# A nanobody against a YdgH/BhsA/McbA-like domain

The target is a YdgH/BhsA/McbA-like domain-containing protein from Thorsellia anophelis, and the binder is a 125-residue nanobody. All structures and binding outcomes here come from a prediction model, not from measurement.

Target sequence: MNFFKIGLVMALTFMFSSVWAAELVEVQNGQRIGSIVESSHNGIEEGLARIAIQADEMGGKSYRITGINDNENGSFNIFAEVYR

Starting nanobody: QVQLQESGGGLVQAGGSLRLSCAASGRTFSIGTVGWFRQAPGKEREFVAAILWGLNYIKYVDSVKGRFTISRDNSKNTVYLEMNSLKPEDTAVYYCGAALSYLSNPSDPSKYDYWGQGTQVTVSS

Residues are numbered sequentially along each chain, not by an antibody scheme. The nanobody's CDR2 loop sets Leu55 and Tyr57 against a hydrophobic patch spanning a target loop (Leu24), helix (Ile44, Leu48) and strands (Ile65, Ile68). From CDR3, Tyr102 and Ser104 hydrogen-bond to that helix. The binder's Lys59 (CDR2) and Arg72 (framework) form salt bridges with target Asp70 and Glu26, respectively.

Each round edits the parent, meaning the best design so far.

## Round 1: position 52

Phenylalanine goes in place of Leu52, a CDR2 residue that only grazes target Ile44. The predicted loss is large, and the model cannot place the binder with confidence. So slight a contact explains little, though the ring may crowd its own loop.

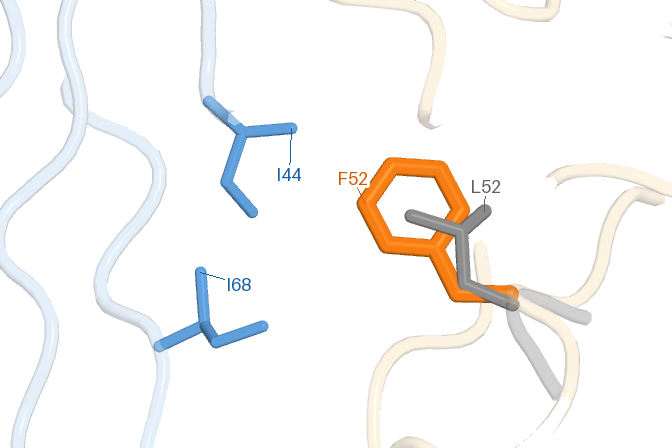
Phenylalanine in place of Leu52 near target Ile44 and Ile68, with the old side chain gray, the new one orange and target residues blue. Only one of the repeated predictions is pictured each time, with dashes for its possible hydrogen bonds; the text counts only contacts that most of the models share.

## Round 2: position 102

Arginine goes in place of Tyr102, which rests against target Glu45 and Leu48 and makes a backbone hydrogen bond to Glu45. The variant comes out behind in the prediction.

Arg102 keeps the Glu45 contacts but loses Leu48. The pose shifts: binder Leu52 meets target Ile44, while binder Asn56 and Asn74 hydrogen-bond to the target's Thr66 backbone and Glu26, respectively. A flexible, charged chain probably covers Leu48 less well than a ring.

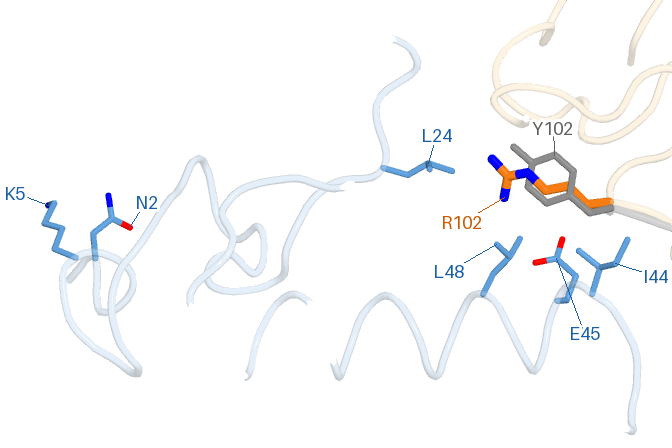
Arginine in place of Tyr102, with target Leu24, Ile44, Glu45 and Leu48.

## Round 3: positions 102 and 103

Lysine goes in place of Tyr102, the partner of target Glu45 and Leu48, and methionine in place of Leu103, which brushes target Ile44. The pair is predicted to bind far worse, with no reliable pose. Losing the ring is a plausible cause, but this round cannot separate the edits.

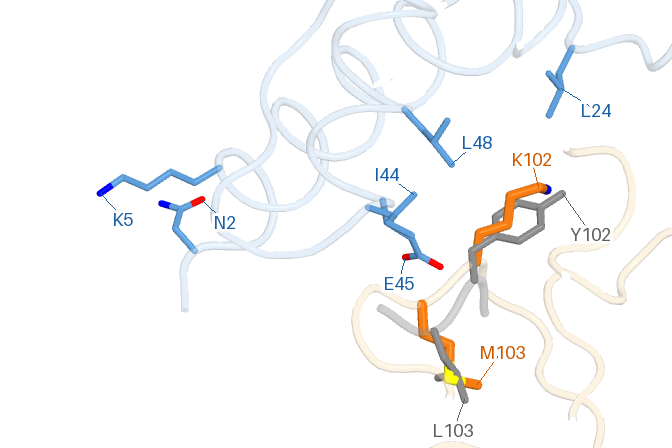
Lysine in place of Tyr102 and methionine in place of Leu103, with target Ile44, Glu45 and Leu48.

## Round 4: positions 54 and 102

Leucine goes in place of CDR2's Gly54, which skims target Glu26, and tryptophan in place of Tyr102, over target Glu45 and Leu48. Predicted binding is about level, and the parent stays.

Trp102 keeps the tyrosine's contacts and adds target Leu24. Leu54 lies against target Leu24 and Glu26, and binder Asn74 hydrogen-bonds to Glu26. Both larger side chains seem to fit, though their effects could offset each other.

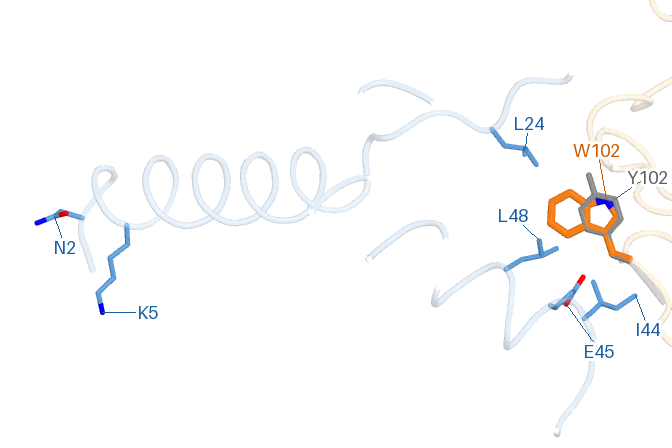
Tryptophan in place of Tyr102, with target Leu24, Glu45 and Leu48.

## Round 5: positions 54 and 104

Serine goes in place of Gly54, at the edge of target Glu26, and phenylalanine in place of Ser104, which hydrogen-bonds to the target's Ile44 backbone and touches its Phe76. By the model, this variant is much less likely to bind, and its placement is uncertain. Phenylalanine cannot make serine's side-chain hydrogen bond and may be too bulky, although Ser54 could also contribute.

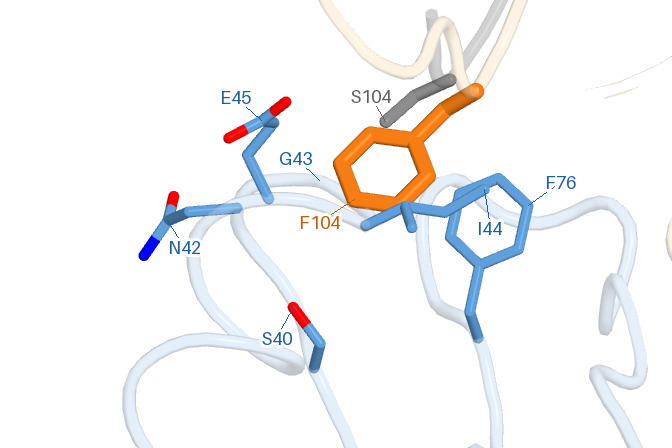
Phenylalanine in place of Ser104, laid onto the parent's pose, with target Gly43, Ile44 and Phe76.

## Round 6: position 55

Arginine goes in place of Leu55, which nestles among target Leu24, Leu48 and Ile65. The edit is expected to reduce affinity sharply, and no dependable pose emerges. Burying a long, charged side chain among hydrocarbon groups is probably too costly.

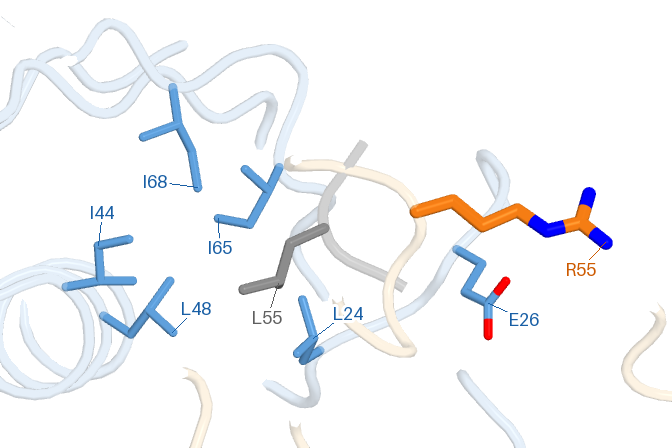
Arginine in place of Leu55, laid onto the parent's pose, with target Leu24, Leu48 and Ile65.

## Round 7: position 32

Lysine goes in place of Gly32, a CDR1 residue with no lasting target contact. The variant comes out ahead in the prediction and becomes the parent. Lys32 makes no stable contact either, so the contacts do not explain the gain. Positive charge may suit this acidic part of the target.

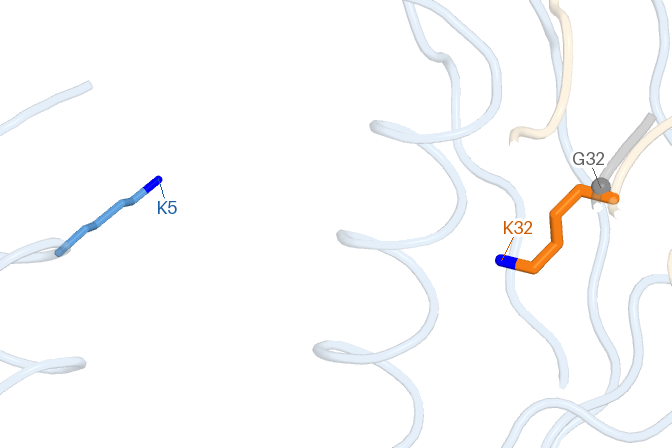
Lysine in place of Gly32, with target Lys5.

## Round 8: position 55

Tyrosine goes in place of Leu55, which in this parent touches target Leu24, Leu48, Ile65 and Ile68. A large predicted loss follows, and the model settles on no clear pose. The hollow probably cannot accommodate a long, rigid ring with a polar tip.

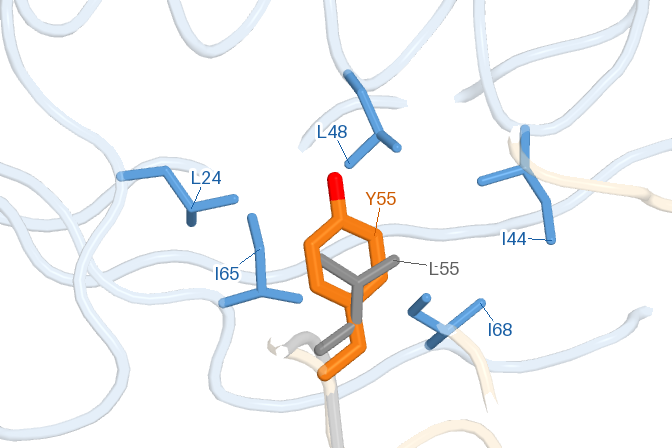
Tyrosine in place of Leu55, with target Leu24, Leu48, Ile65 and Ile68.

## Round 9: positions 55 and 102

Isoleucine goes in place of both Leu55, in the target's hydrophobic hollow, and Tyr102, against target Glu45 and Leu48. The design falls far behind in the prediction, without a trustworthy pose. Isoleucine branches next to the backbone and matches neither old shape. Either edit could be responsible, but hydrophobicity alone seems insufficient.

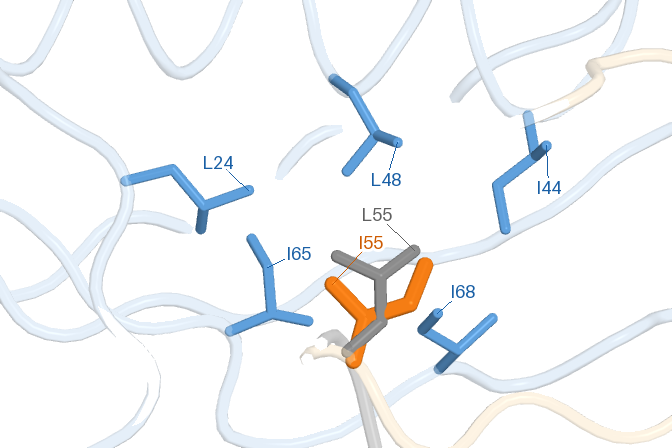
Isoleucine in place of Leu55, with target Leu24, Leu48, Ile65 and Ile68.

## Round 10: position 102

Phenylalanine goes in place of Tyr102, removing the hydroxyl from the ring that covers target Glu45 and Leu48. The prediction is essentially unchanged, so the parent keeps its tyrosine. Phe102 retains those contacts, including the backbone hydrogen bond, and reaches target Leu24. The hydroxyl appears dispensable.

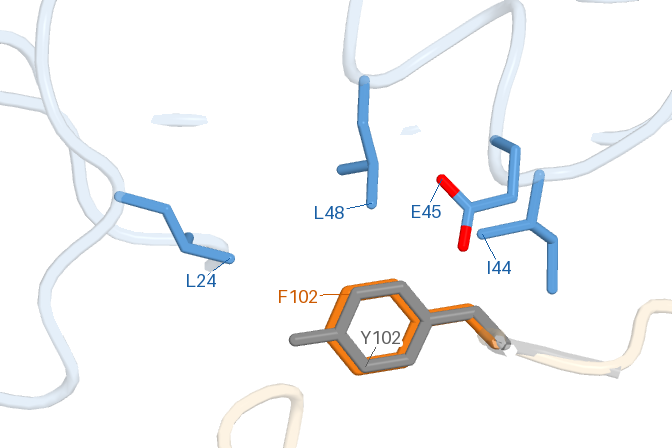
Phenylalanine in place of Tyr102, with target Leu24, Glu45 and Leu48.

## Round 11: positions 57 and 104

Methionine goes in place of both Tyr57, which lies on target Ile44 and Ile68, and Ser104, which touches target Phe76 and bonds to the Ile44 backbone. The result is predicted to bind much worse and has no well-defined pose. Losing the flat ring, the hydrogen bond or both could account for this.

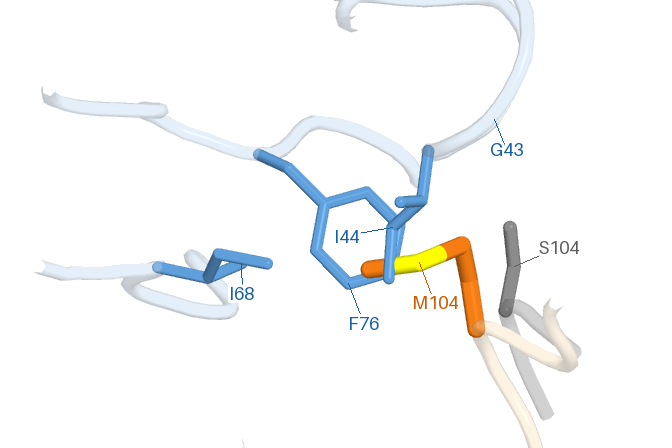
Methionine in place of Ser104, laid onto the parent's pose, with target Gly43, Ile44 and Phe76.

## Round 12: position 104

Threonine goes in place of Ser104, adding a methyl group beside target Phe76 and the hydrogen bond to Ile44. The predicted loss is large.

Thr104 touches target Gly43 and Phe76, but the hydrogen bond is gone, and binder Tyr57 loses target Ile44. The branch probably keeps the hydroxyl from its bonding position, so polarity alone does not seem enough.

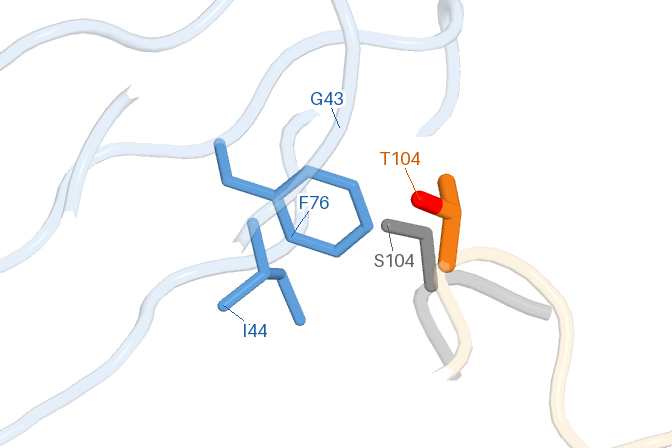
Threonine in place of Ser104, with target Gly43, Ile44 and Phe76.

## Round 13: position 102

Lysine alone goes in place of Tyr102, the ring over target Glu45 and Leu48. The model finds binding far less likely and offers no secure pose. This edit therefore does not need round 3's Met103 to cause a large predicted loss. As with arginine, positive charge near Glu45 apparently cannot replace aromatic packing.

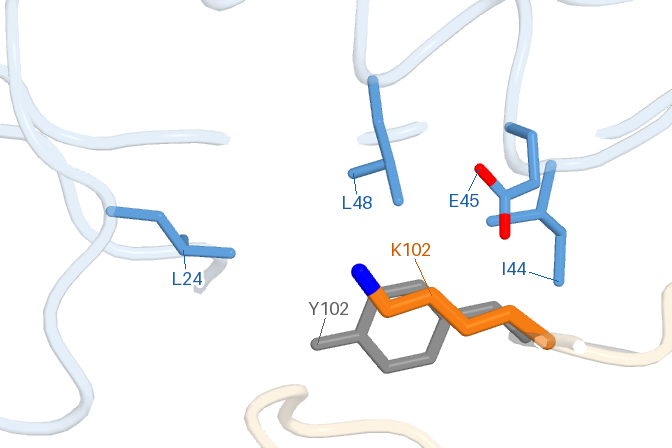
Lysine in place of Tyr102, with target Leu24, Glu45 and Leu48.

## Round 14: position 53

Leucine goes in place of Trp53, a CDR2 residue with no persistent target contact. The edit is expected to enhance affinity, and it joins Lys32 in the new parent. Leu53 has no regular target partner either, leaving the gain unexplained by contacts. An effect on the loop's shape is possible.

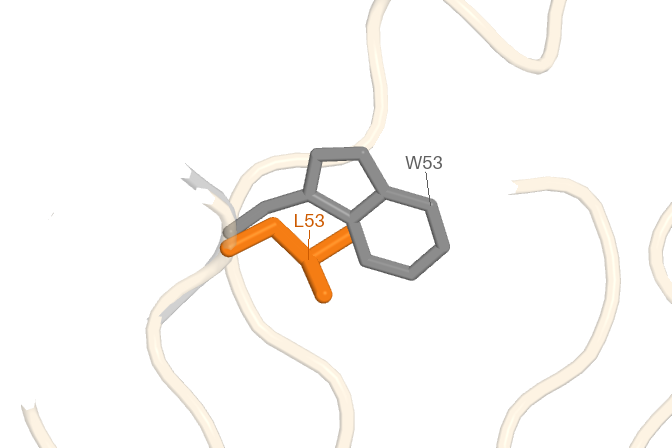
Leucine in place of Trp53, with no target residue close enough to draw.

## Round 15: positions 54 and 104

Methionine goes in place of Gly54, which just reaches target Glu26, and aspartate in place of Ser104, the partner of target Phe76 and the Ile44 backbone. Together they give a predicted gain, and both are carried forward.

Met54 stretches along target Leu24, Val25 and Glu26. Asp104 keeps the serine's contacts, including the hydrogen bond, and adds target Gly43. Binder Lys32 now forms a salt bridge with target Glu45. A carboxylate often suits the start of a helix, where backbone NH groups are exposed, but neither edit can be credited alone.

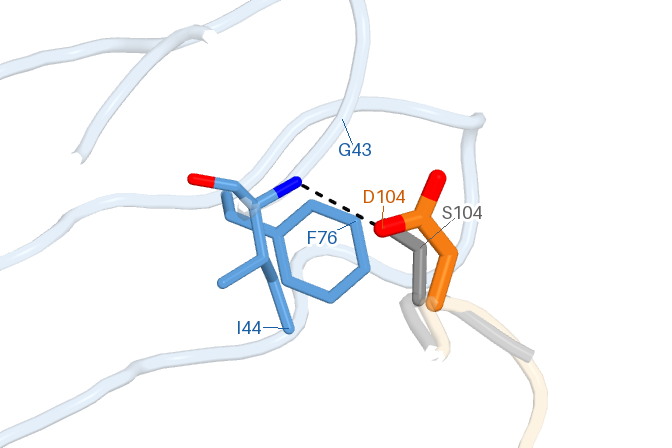
Aspartate in place of Ser104, with target Gly43, Ile44 and Phe76.

## Round 16: positions 32 and 104

Histidine goes in place of Lys32, which pairs with target Glu45, and tryptophan in place of Asp104, which touches target Gly43 and Phe76 and bonds to the Ile44 backbone. The variant comes out far behind in the prediction.

His32 loses steady contact with the target. Trp104 lies against target Gly43, Gly74 and Phe76 without the hydrogen bond, and binder Leu55 loses target Leu24. The added bulk apparently cannot make up for the lost polar interactions, though each edit's share is unknown.

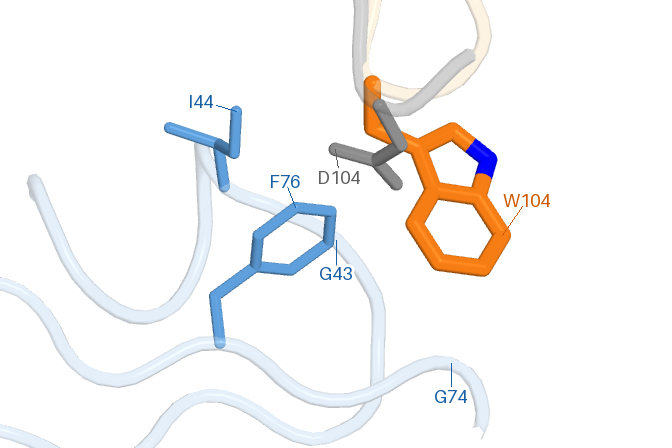
Tryptophan in place of Asp104, with target Gly43, Ile44, Gly74 and Phe76.

## Round 17: positions 57 and 101

Glycine goes in place of Tyr57, which covers target Ile44 and Ile68, and leucine in place of CDR3's Ser101, in faint contact with target Glu45. The pair is predicted to bind worse.

Gly57 holds no contact, while Leu101 leans on target Glu45 and binder Tyr102 gains target Ile44. These additions probably fail to replace the missing ring, although Leu101 may carry its own cost.

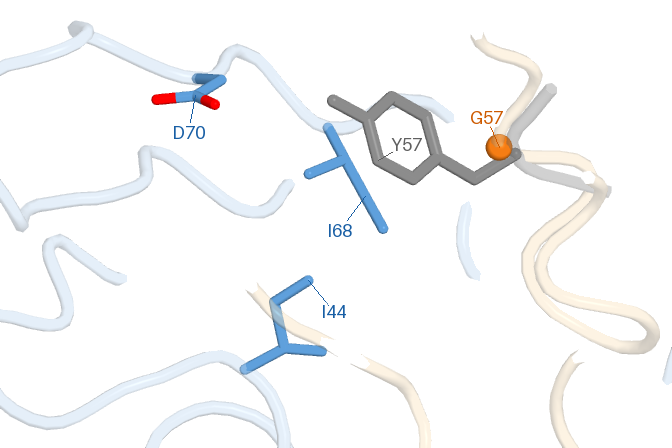
Glycine in place of Tyr57, with target Ile44, Ile68 and Asp70.

## Round 18: position 55

Threonine goes in place of Leu55, which sits among target Leu24, Leu48, Ile65 and Ile68. This edit is expected to reduce affinity.

Of those residues, Thr55 reaches only Ile65 and Ile68. Binder Leu52 gains target Ile44, but binder Tyr102 no longer packs against target Glu45. The shorter, more polar side chain seems to underfill the hollow.

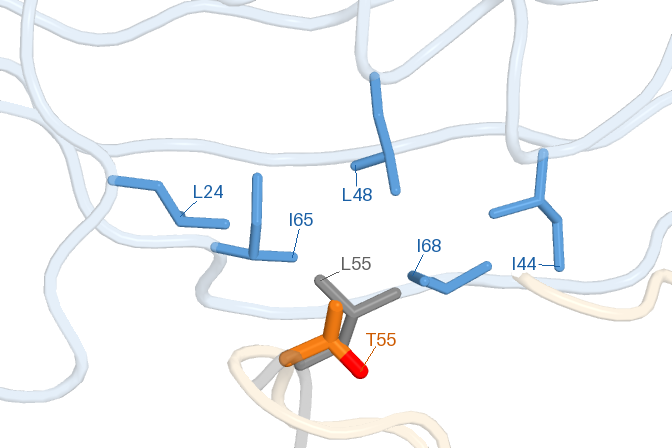
Threonine in place of Leu55, with target Leu24, Leu48, Ile65 and Ile68.

## The final design

The best design is that of round 15, with lysine in place of Gly32, leucine in place of Trp53, methionine in place of Gly54 and aspartate in place of Ser104. It is predicted to bind far better than the start, with a confidently modelled interface.

Final nanobody: QVQLQESGGGLVQAGGSLRLSCAASGRTFSIKTVGWFRQAPGKEREFVAAILLMLNYIKYVDSVKGRFTISRDNSKNTVYLEMNSLKPEDTAVYYCGAALSYLDNPSDPSKYDYWGQGTQVTVSS

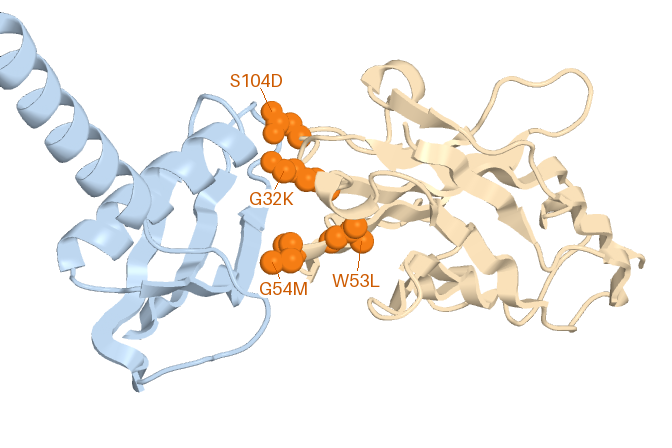
The final complex, with the target pale blue, the binder pale orange and the side chains that differ from the start as orange spheres.

## What this target wants

The predictions favor a closely fitted hydrophobic center. Binder position 55 prefers leucine for the hollow lined by target Leu24, Leu48, Ile65 and Ile68. Position 102 calls for an aromatic ring over target Leu24, Glu45 and Leu48, with phenylalanine about as good as tyrosine. Tyr57 appears worth keeping over target Ile44 and Ile68, though it is never edited alone.

At binder position 104, the model favors a small polar side chain, serine or aspartate, that hydrogen-bonds to the target's Ile44 backbone. Methionine at 54 covers the target's Leu24 to Glu26 loop, but its predicted benefit is seen only together with Asp104. Around the edge, binder Lys32, Lys59 and Arg72 pair with target Glu45, Asp70 and Glu26, respectively, although the last two salt bridges are untested. Leucine is favored over tryptophan at 53, for reasons the contacts do not reveal.

The predictions argue against phenylalanine at binder position 52, against arginine, tyrosine or threonine at 55, and against lysine or arginine at 102. At 104 they disfavor threonine and, on the weaker evidence of paired edits, large hydrophobic side chains.